# Side-Chain Recognition Between a Nanobody and an L,D-TPase

The target was an L,D-TPase catalytic domain-containing protein.

Target sequence: MPQRRIVIHPSRRLLELYEGNQRIRHYPIAVGKSLTPTPPGSYSIATKTMYPGGVFGSRWMGLSIPHYGIHGTNNPSSIGQAVSKGCIRMHNHHVEELFLLVEIGISVTIL

Starting nanobody, numbered sequentially along the chain: EVQLVESGGGVVQPGGSLRLSCVASRILSGGYIIAWYRQTPGNQRDWLATIMAGDSTDYADSVKGRFTVSRDNAKNTVYLQMNSLRPEDTALYYCRDIQEGYWGQGTLVTVSS

Predicted complex (target, then binder):
């Protein structure tokens, strides 16, 4: 299968999923506040955890940088805002889909 | 890998208190995100509380105000202080490392008159 990769645009509150050169999904996200920004860089999905609960909602996907992840939410009104301490939040149904579509080790670029 | 070991369970009367411990076999790098769950027979594990890096905390509504999660980094231990216990709090209690998904073995709490 073509290699999948995630591209995150914090200023646009947007997460894109690519397969090869084709964008196959895109999702609205919440990102870090100005004082605790989501750190730009090249990372990978390092861990995947189902049903973490609470503020993490239905899924956790940890990045190769400690304490940062892509996760669900118990506050869907925050999606589209710069309100987190740096993690990427998604609607639960979006992160559940993304969780099934990506494997540990895929590239995550945060612009 | 890390092993998590819960302890402190037992039998208490309604209105009583217990303090559960979750001890990690090694320090998780960068501060760990530890959550507590409970399970009754035939049911899925229910999330109760989380303590995050920097010691911020989050609680399920069913336990807010009665349970407090805290951490002692020098001892690699996370605690769950359970006050005002009720019979419906009877369950097997687990801690979990959220970043890696590791579970402990569980500790039984029985609240009965």
């Amino acid at each position: 299968m073509p290699q999948r990769r995630i591209v995150i645009h914090p200023s646009r509150r947007l997460l894109e999923l690519y397969e090869g050169n084709q964008r196959i999904r895109h999702y609205p996200i919440a990102v870090g506040k100005s004082l605790t920004p989501t750190p730009p860089g090249s990372y990978s999905i390092a861990t995947k955890t189902m049903y973490p609960g609470g503020v993490f909602g239905s899924r956790w996907m940890g990045l190769s940088i400690p304490h940062y992840g892509i996760h669900g939410t118990n506050n869907p009104s925050s999606i589209g805002q710069a309100v987190s301490k740096g993690c990427i939040r998604m609607h639960n149904h979006h992160v559940e889909e993304l969780f099934l579509l990506v494997e540990i080790g895929i590239s995550v670029t945060i612009l | 890998e890390v092993q998590l070991v819960e302890s402190g369970g037992g039998v208490v009367q309604p209105g009583g208190s217990l303090r559960l411990s979750c001890v990690a076999s090694r320090i998780l790098s960068g501060g760990y995100i530890i959550a507590w769950y409970r399970q009754t027979p035939g049911n899925q594990r229910d999330w109760l509380a989380t303590i995050m890096a920097g010691d911020s905390t989050d609680y399920a509504d069913s336990v807010k105000g009665r349970f407090t999660v805290s951490r002692d980094n020098a001892k690699n231990t996370v605690y769950l202080q359970m006050n005002s216990l009720r019979p419906e709090d009877t369950a097997l209690y687990y801690c979990r490392d959220i970043q890696e998904g590791y579970w402990g073995q569980g500790t039984l709490v029985t609240v009965s008159s």

All structures and binding outcomes here are computed predictions, with no affinity measurements behind them.

## 1. Arg96→Tyr

In the starting design, the first reference, Arg96 of the nanobody's CDR3 hydrogen-bonded to the backbone of target Met50 and Tyr51. Replacing it with tyrosine was predicted to be very harmful.

Tyr96 packed against target Thr49 and hydrogen-bonded to it, but the bonds to Met50 and Tyr51 disappeared. Nanobody Ile98 also lost its backbone bond to Thr49 and its contact with target Pro52, and small packing gains elsewhere did not compensate. Arginine's long, flexible chain ends in several hydrogen-bond donors suited to backbone carbonyls, an arrangement that tyrosine probably could not imitate.

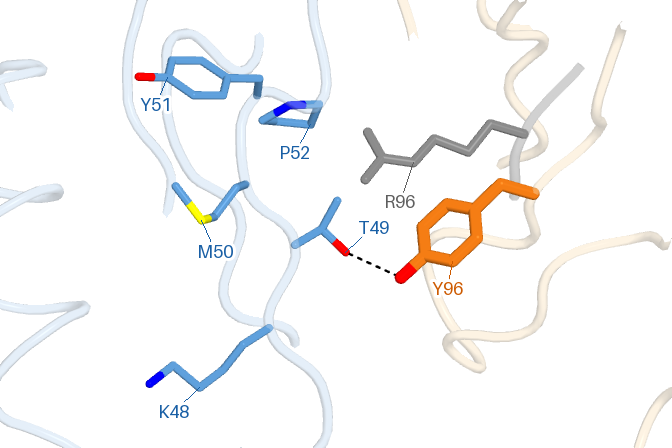
Arg96→Tyr near target Thr49, Met50 and Tyr51, with the old side chain in gray, the new one in orange and target residues in blue. Here and below, any dashes link polar atoms that lie close in one sampled model; the text counts only contacts that most of the models share.

## 2. Gln99→Pro

Gln99, also in CDR3, bonded through its backbone to target Thr47. The swap to proline was predicted to be harmless, with no clear gain, and the reference stayed unchanged.

Pro99 kept that bond and added a backbone bond to target Thr49. Proline lacks an amide hydrogen but retains its carbonyl, which may explain why it could still engage this strand.

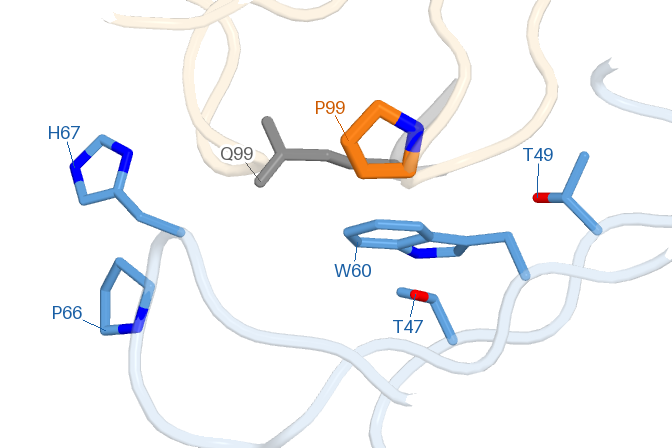
Gln99→Pro beside target Thr47, Thr49 and Trp60.

## 3. Asp58→Tyr

The CDR2 residue Asp58 hydrogen-bonded to the backbone of target Val55. Tyrosine in its place was predicted to do great harm.

The ring packed against Val55 without preserving the bond, while nanobody Ser56 gained a hydrogen bond to target Lys85. A compact carboxylate is a good acceptor for an exposed backbone amide, and nonpolar contact was apparently a poor substitute.

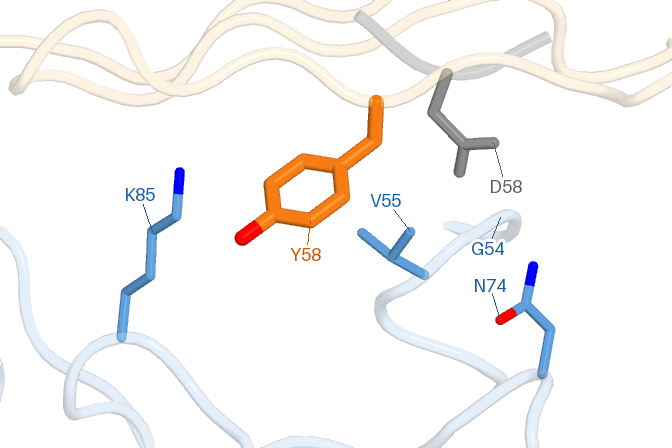
Asp58→Tyr with target Gly54, Val55, Asn74 and Lys85.

## 4. Gly31→Ser + Asp58→Met

Gly31 in CDR1 made a backbone hydrogen bond to target His67, and Asp58 held the backbone of target Val55. Together, these swaps were predicted to be severely harmful.

The nanobody could not be placed reliably on the target, so its new contacts were unknown. Methionine cannot reproduce a carboxylate's hydrogen bonding, which is one plausible cause, but the effect of serine could not be separated from it.

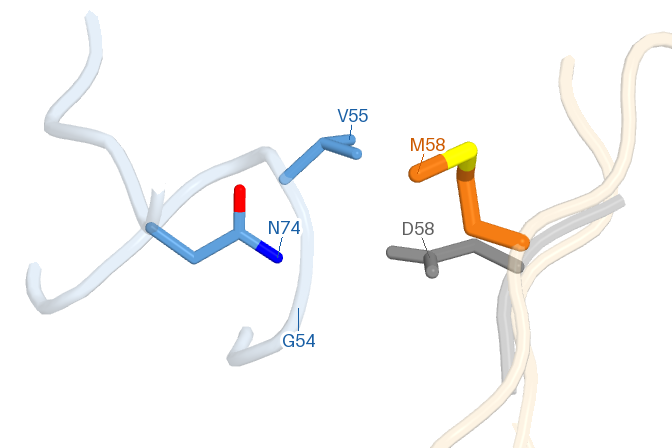
Asp58→Met near target Gly54, Val55 and Asn74.

## 5. Gly31→Tyr + Thr50→Ile

This step paired a swap at Gly31, the backbone partner of target His67, with one at Thr50 in CDR2, which only grazed target Phe56. The combination was predicted to be highly harmful.

Again the binding geometry was uncertain. A large ring might have crowded CDR1, or isoleucine might have disturbed the neighborhood of position 50, but neither swap was tested alone.

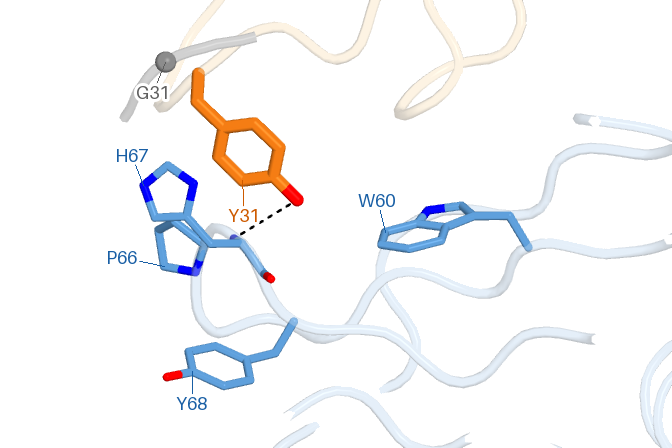
Gly31→Tyr near target Trp60, Pro66, His67 and Tyr68.

## 6. Ala53→Gln + Arg96→Leu

Ala53 in CDR2 rested against target His67, while Arg96 bonded to the backbone of target Met50 and Tyr51. Changing both was predicted to be harmful.

Gln53 found no lasting partner, and Leu96 merely brushed target Thr49. The framework residues Tyr37 and Trp47 gained packing against target Pro52. Leucine has no side-chain donors, so the missing arginine bonds were a likely cost, although the lost His67 contact may also have mattered.

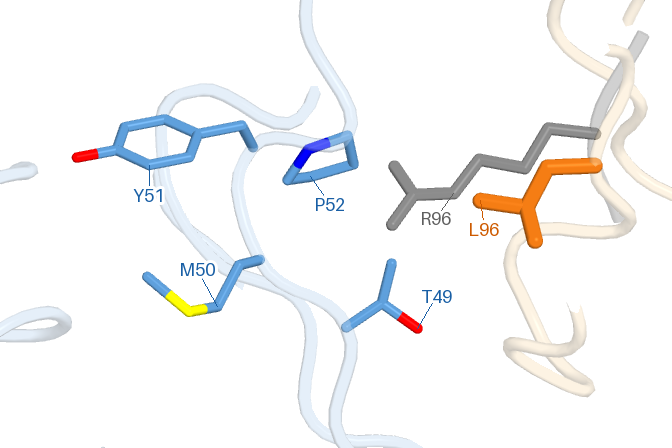
Arg96→Leu beside target Thr49, Met50, Tyr51 and Pro52.

## 7. Gly101→Asp

Gly101 in CDR3 made only marginal contact with target Thr49. Aspartate here was predicted to be helpful, and this design became the reference.

Asp101 packed against Thr49. The benefit probably came from placing a short side chain where there had been none, without giving up an existing bond. Replacing flexible glycine may also have steadied the loop.

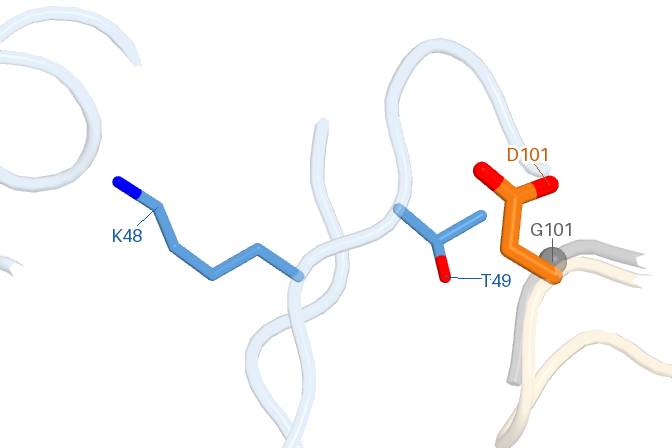
Gly101→Asp next to target Lys48 and Thr49.

## 8. Gly31→Thr + Asp58→Thr

In the new reference, Gly31 still bonded to target His67, and Asp58 both packed against target Val55 and bonded to its backbone. The prediction for the two threonines was one of substantial harm.

Thr31 had no persistent target contact, and Thr58 retained only the packing. As in step 3, touching Val55 seemed insufficient without the hydrogen bond, though the loss at position 31 could have shared the blame.

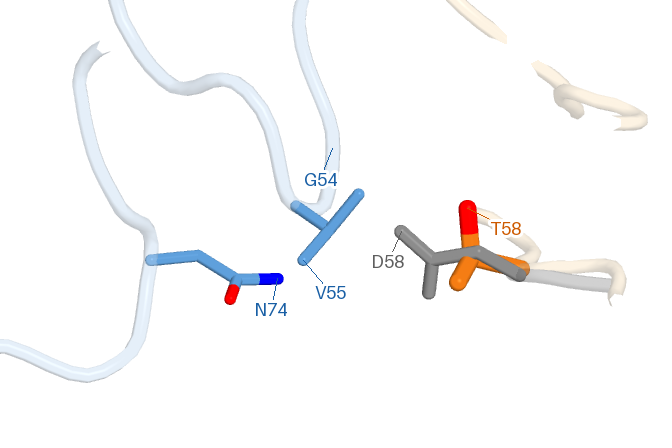
Asp58→Thr with target Gly54, Val55 and Asn74.

## 9. Gly31→Asp + Glu100→Leu

Gly31 supplied its backbone bond to target His67, whereas Glu100 in CDR3 lay at the fringe of target Thr47. This pair was predicted to be harmless but no improvement, and was not carried forward.

Asp31 preserved the backbone bond and also packed against His67. Leu100 stayed peripheral, and nanobody Ser56 gained a bond to target Lys85. Position 31 could therefore accept a side chain, which cautioned against blaming the earlier paired losses simply on the removal of glycine.

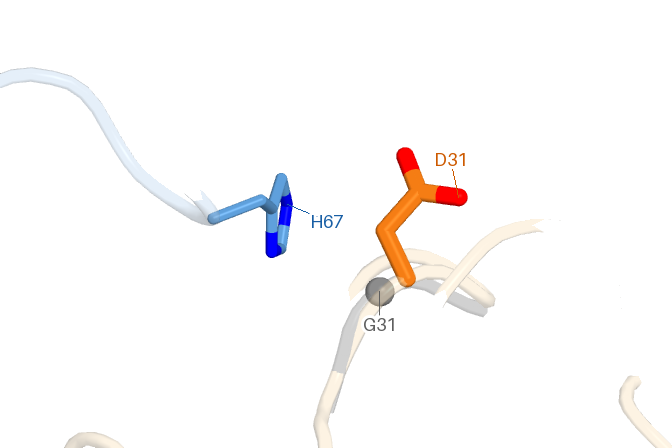
Gly31→Asp beside target His67.

## 10. Arg96→His

Histidine was put in place of Arg96, the donor to the backbone of target Met50 and Tyr51. The swap was predicted to be strongly harmful.

His96 only skimmed target Thr49. Nanobody Gln99 also lost its packing against target Trp60, as did Asp101 against Thr49. Histidine can donate hydrogen bonds, but it was probably too short to reach arginine's partners, and the neighboring CDR3 contacts seemed to suffer as a result.

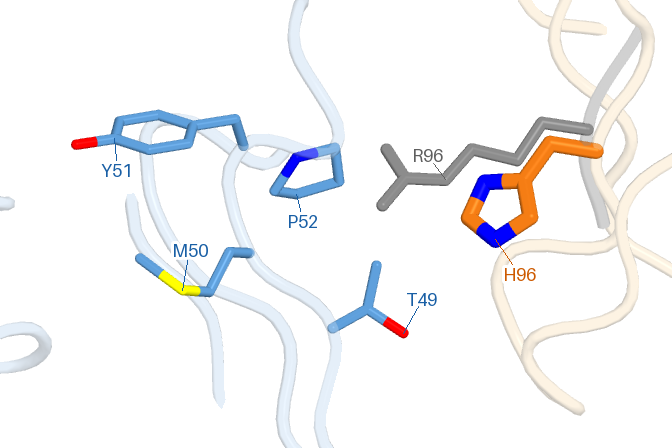
Arg96→His near target Thr49, Met50, Tyr51 and Pro52.

## 11. Ile33→Leu + Gln99→Pro

Ile33 in CDR1 lay against target Phe56 and Trp60. In this reference, Gln99 bonded through its backbone to target Thr47, packed against Trp60, and hydrogen-bonded to both the backbone and side chain of target His67. The two swaps together were predicted to be helpful and gave the next reference.

Leu33 kept both aromatic partners, while Pro99 kept only the Thr47 bond. In CDR1, Tyr32 came to rest on His67 and Gly31 lost its bond to that residue. The contacts alone did not explain the gain. Leucine's different branching may have fitted the rings better, or proline may have stiffened CDR3. Proline alone had been neutral in step 2, but on an earlier reference, so neither swap could take the credit.

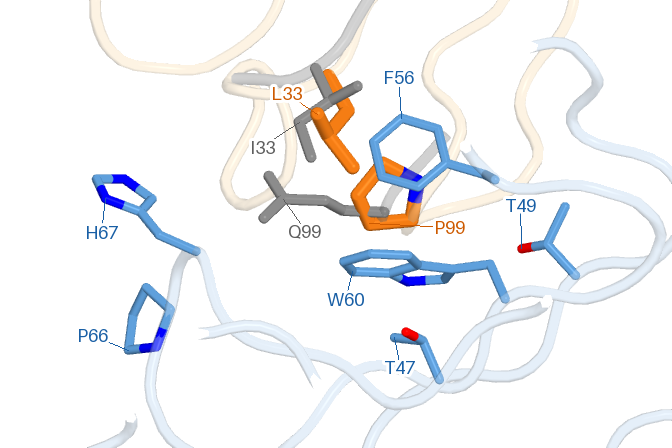
Ile33→Leu + Gln99→Pro among target Thr47, Thr49, Phe56, Trp60 and His67.

## 12. Leu33→Trp + Asp101→His

Leu33 sat against target Phe56 and Trp60, and Asp101 against target Thr49. Introducing rings at both positions was predicted to be very harmful.

No dependable arrangement of the complex emerged. Tryptophan may have overfilled a space that accommodated leucine or isoleucine, and histidine changed both size and charge at position 101. Either could have been responsible.

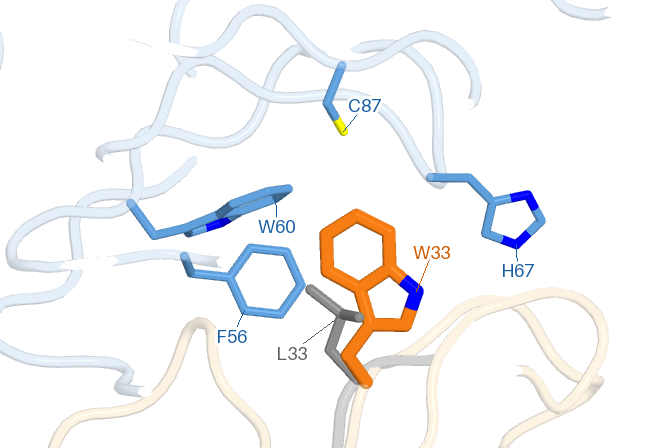
Leu33→Trp near target Phe56, Trp60, His67 and Cys87.

## 13. Tyr32→His + Arg96→Trp

Tyr32 packed against target Pro66 and His67, and Arg96 maintained its bonds to the backbone of target Met50 and Tyr51. For this double swap, the predicted harm was large.

The nanobody's position on the target became too uncertain to assign contacts. A rigid indole was unlikely to reproduce arginine's bonds, consistent with the earlier swaps at position 96, but the smaller ring at position 32 may have contributed.

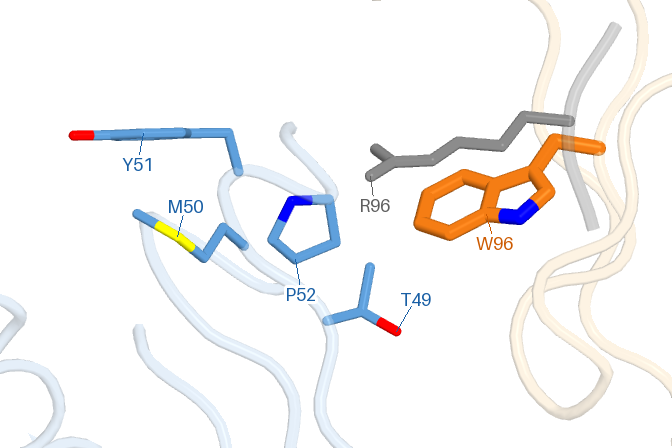
Arg96→Trp with target Thr49, Met50, Tyr51 and Pro52.

## 14. Ile34→Met + Ala53→Asp

Ile34 in CDR1 had no regular contact with the target, and Ala53 packed against target His67. This pair was predicted to be helpful, and both swaps entered the reference.

Asp53 retained the packing and added a hydrogen bond to His67, while nanobody Tyr32 gained a bond to the backbone of the same histidine. Met34 stayed out of the interface. A short carboxylate suits an imidazole donor, whereas the longer glutamine of step 6 had not held contact. That offered a plausible explanation, although an indirect contribution from Met34 could not be excluded.

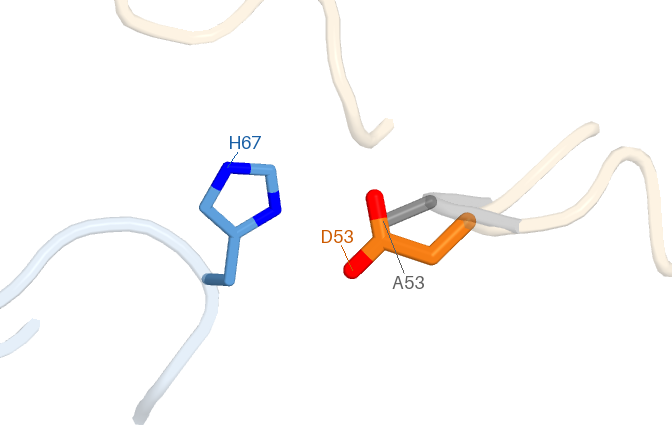
Ala53→Asp beside target His67.

## 15. Tyr32→Asp

Tyr32 now packed against target Trp60, Pro66 and His67 and bonded to the His67 backbone. Exchanging it for aspartate was predicted to be harmful, so the reference stood.

Asp32 kept none of these contacts. Nanobody Pro99 lost its bond to target Thr47, though it gained packing against Trp60, and Met52 gained packing against target Val55. Aspartate probably lacked both the reach and the broad ring surface needed to lie across this patch.

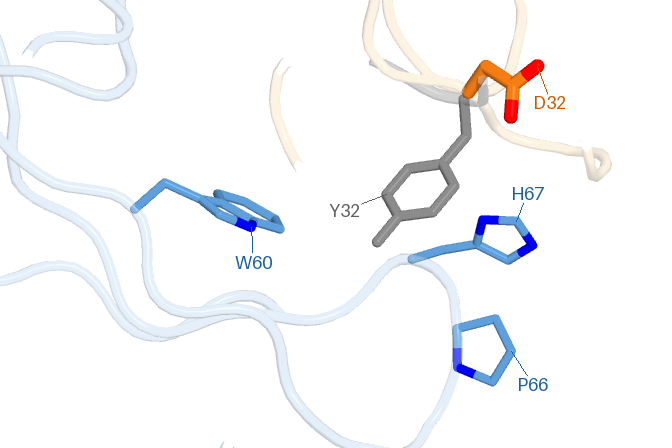
Tyr32→Asp near target Trp60, Pro66 and His67.

## 16. Arg96→Gln

Arg96, still bonded to the backbone of target Met50 and Tyr51, was replaced by glutamine. This swap was predicted to be severely harmful.

Gln96 made only a glancing contact with target Thr49. Being flexible and polar was not enough, which suggested that the site depended on arginine's length and charged guanidinium group together.

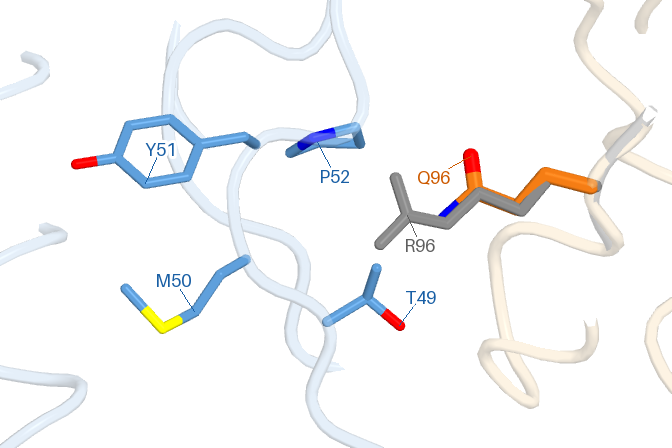
Arg96→Gln beside target Thr49, Met50, Tyr51 and Pro52.

## The final design

The best design was the reference from step 14, carrying Ile33→Leu + Ile34→Met + Ala53→Asp + Gln99→Pro + Gly101→Asp. It was predicted to bind far better than the starting nanobody, and its interface was modelled with confidence.

Final sequence: EVQLVESGGGVVQPGGSLRLSCVASRILSGGYLMAWYRQTPGNQRDWLATIMDGDSTDYADSVKGRFTVSRDNAKNTVYLQMNSLRPEDTALYYCRDIPEDYWGQGTLVTVSS

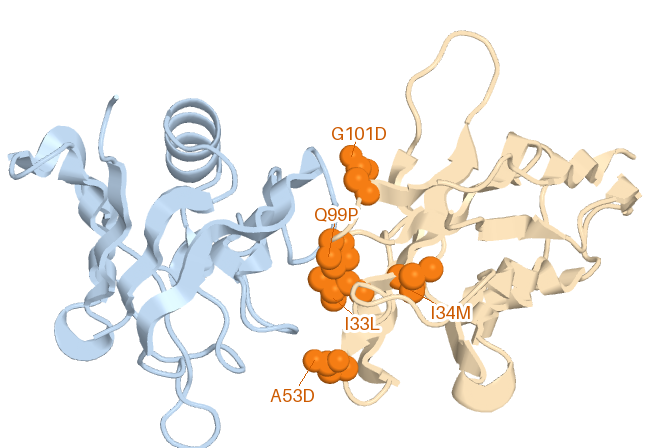
The whole final complex, with the target in pale blue, the nanobody in pale orange and the side chains that differ from the start as orange spheres.

## What the predictions favored against this target

The predictions favored precise hydrogen bonding to the target's exposed backbone. Nanobody Arg96 served Met50 and Tyr51, and Asp58 served Val55; every design that replaced either was predicted to bind worse. Framework Tyr37 bonded to the backbone of target Pro52, and Trp47 covered target Gly53 and Gly54, although neither framework position was varied.

The target's Phe56 and Trp60 were met by medium-sized nonpolar side chains: nanobody Leu33, Met52 and Ile98. Around target His67, the favored design combined an aromatic residue at position 32 with a short acceptor, aspartate, at position 53. Along the target strand bearing Thr47 and Thr49, it used backbone bonds from Ile98 and Pro99, with the small side chain of Asp101 packed alongside.

The predictions argued against trading the bonds at positions 58 and 96 for packing, substituting shorter polar residues for Arg96, or removing the ring at position 32. Less certainly, since the swaps came in pairs, they also argued against bulky rings at positions 31, 33 and 101.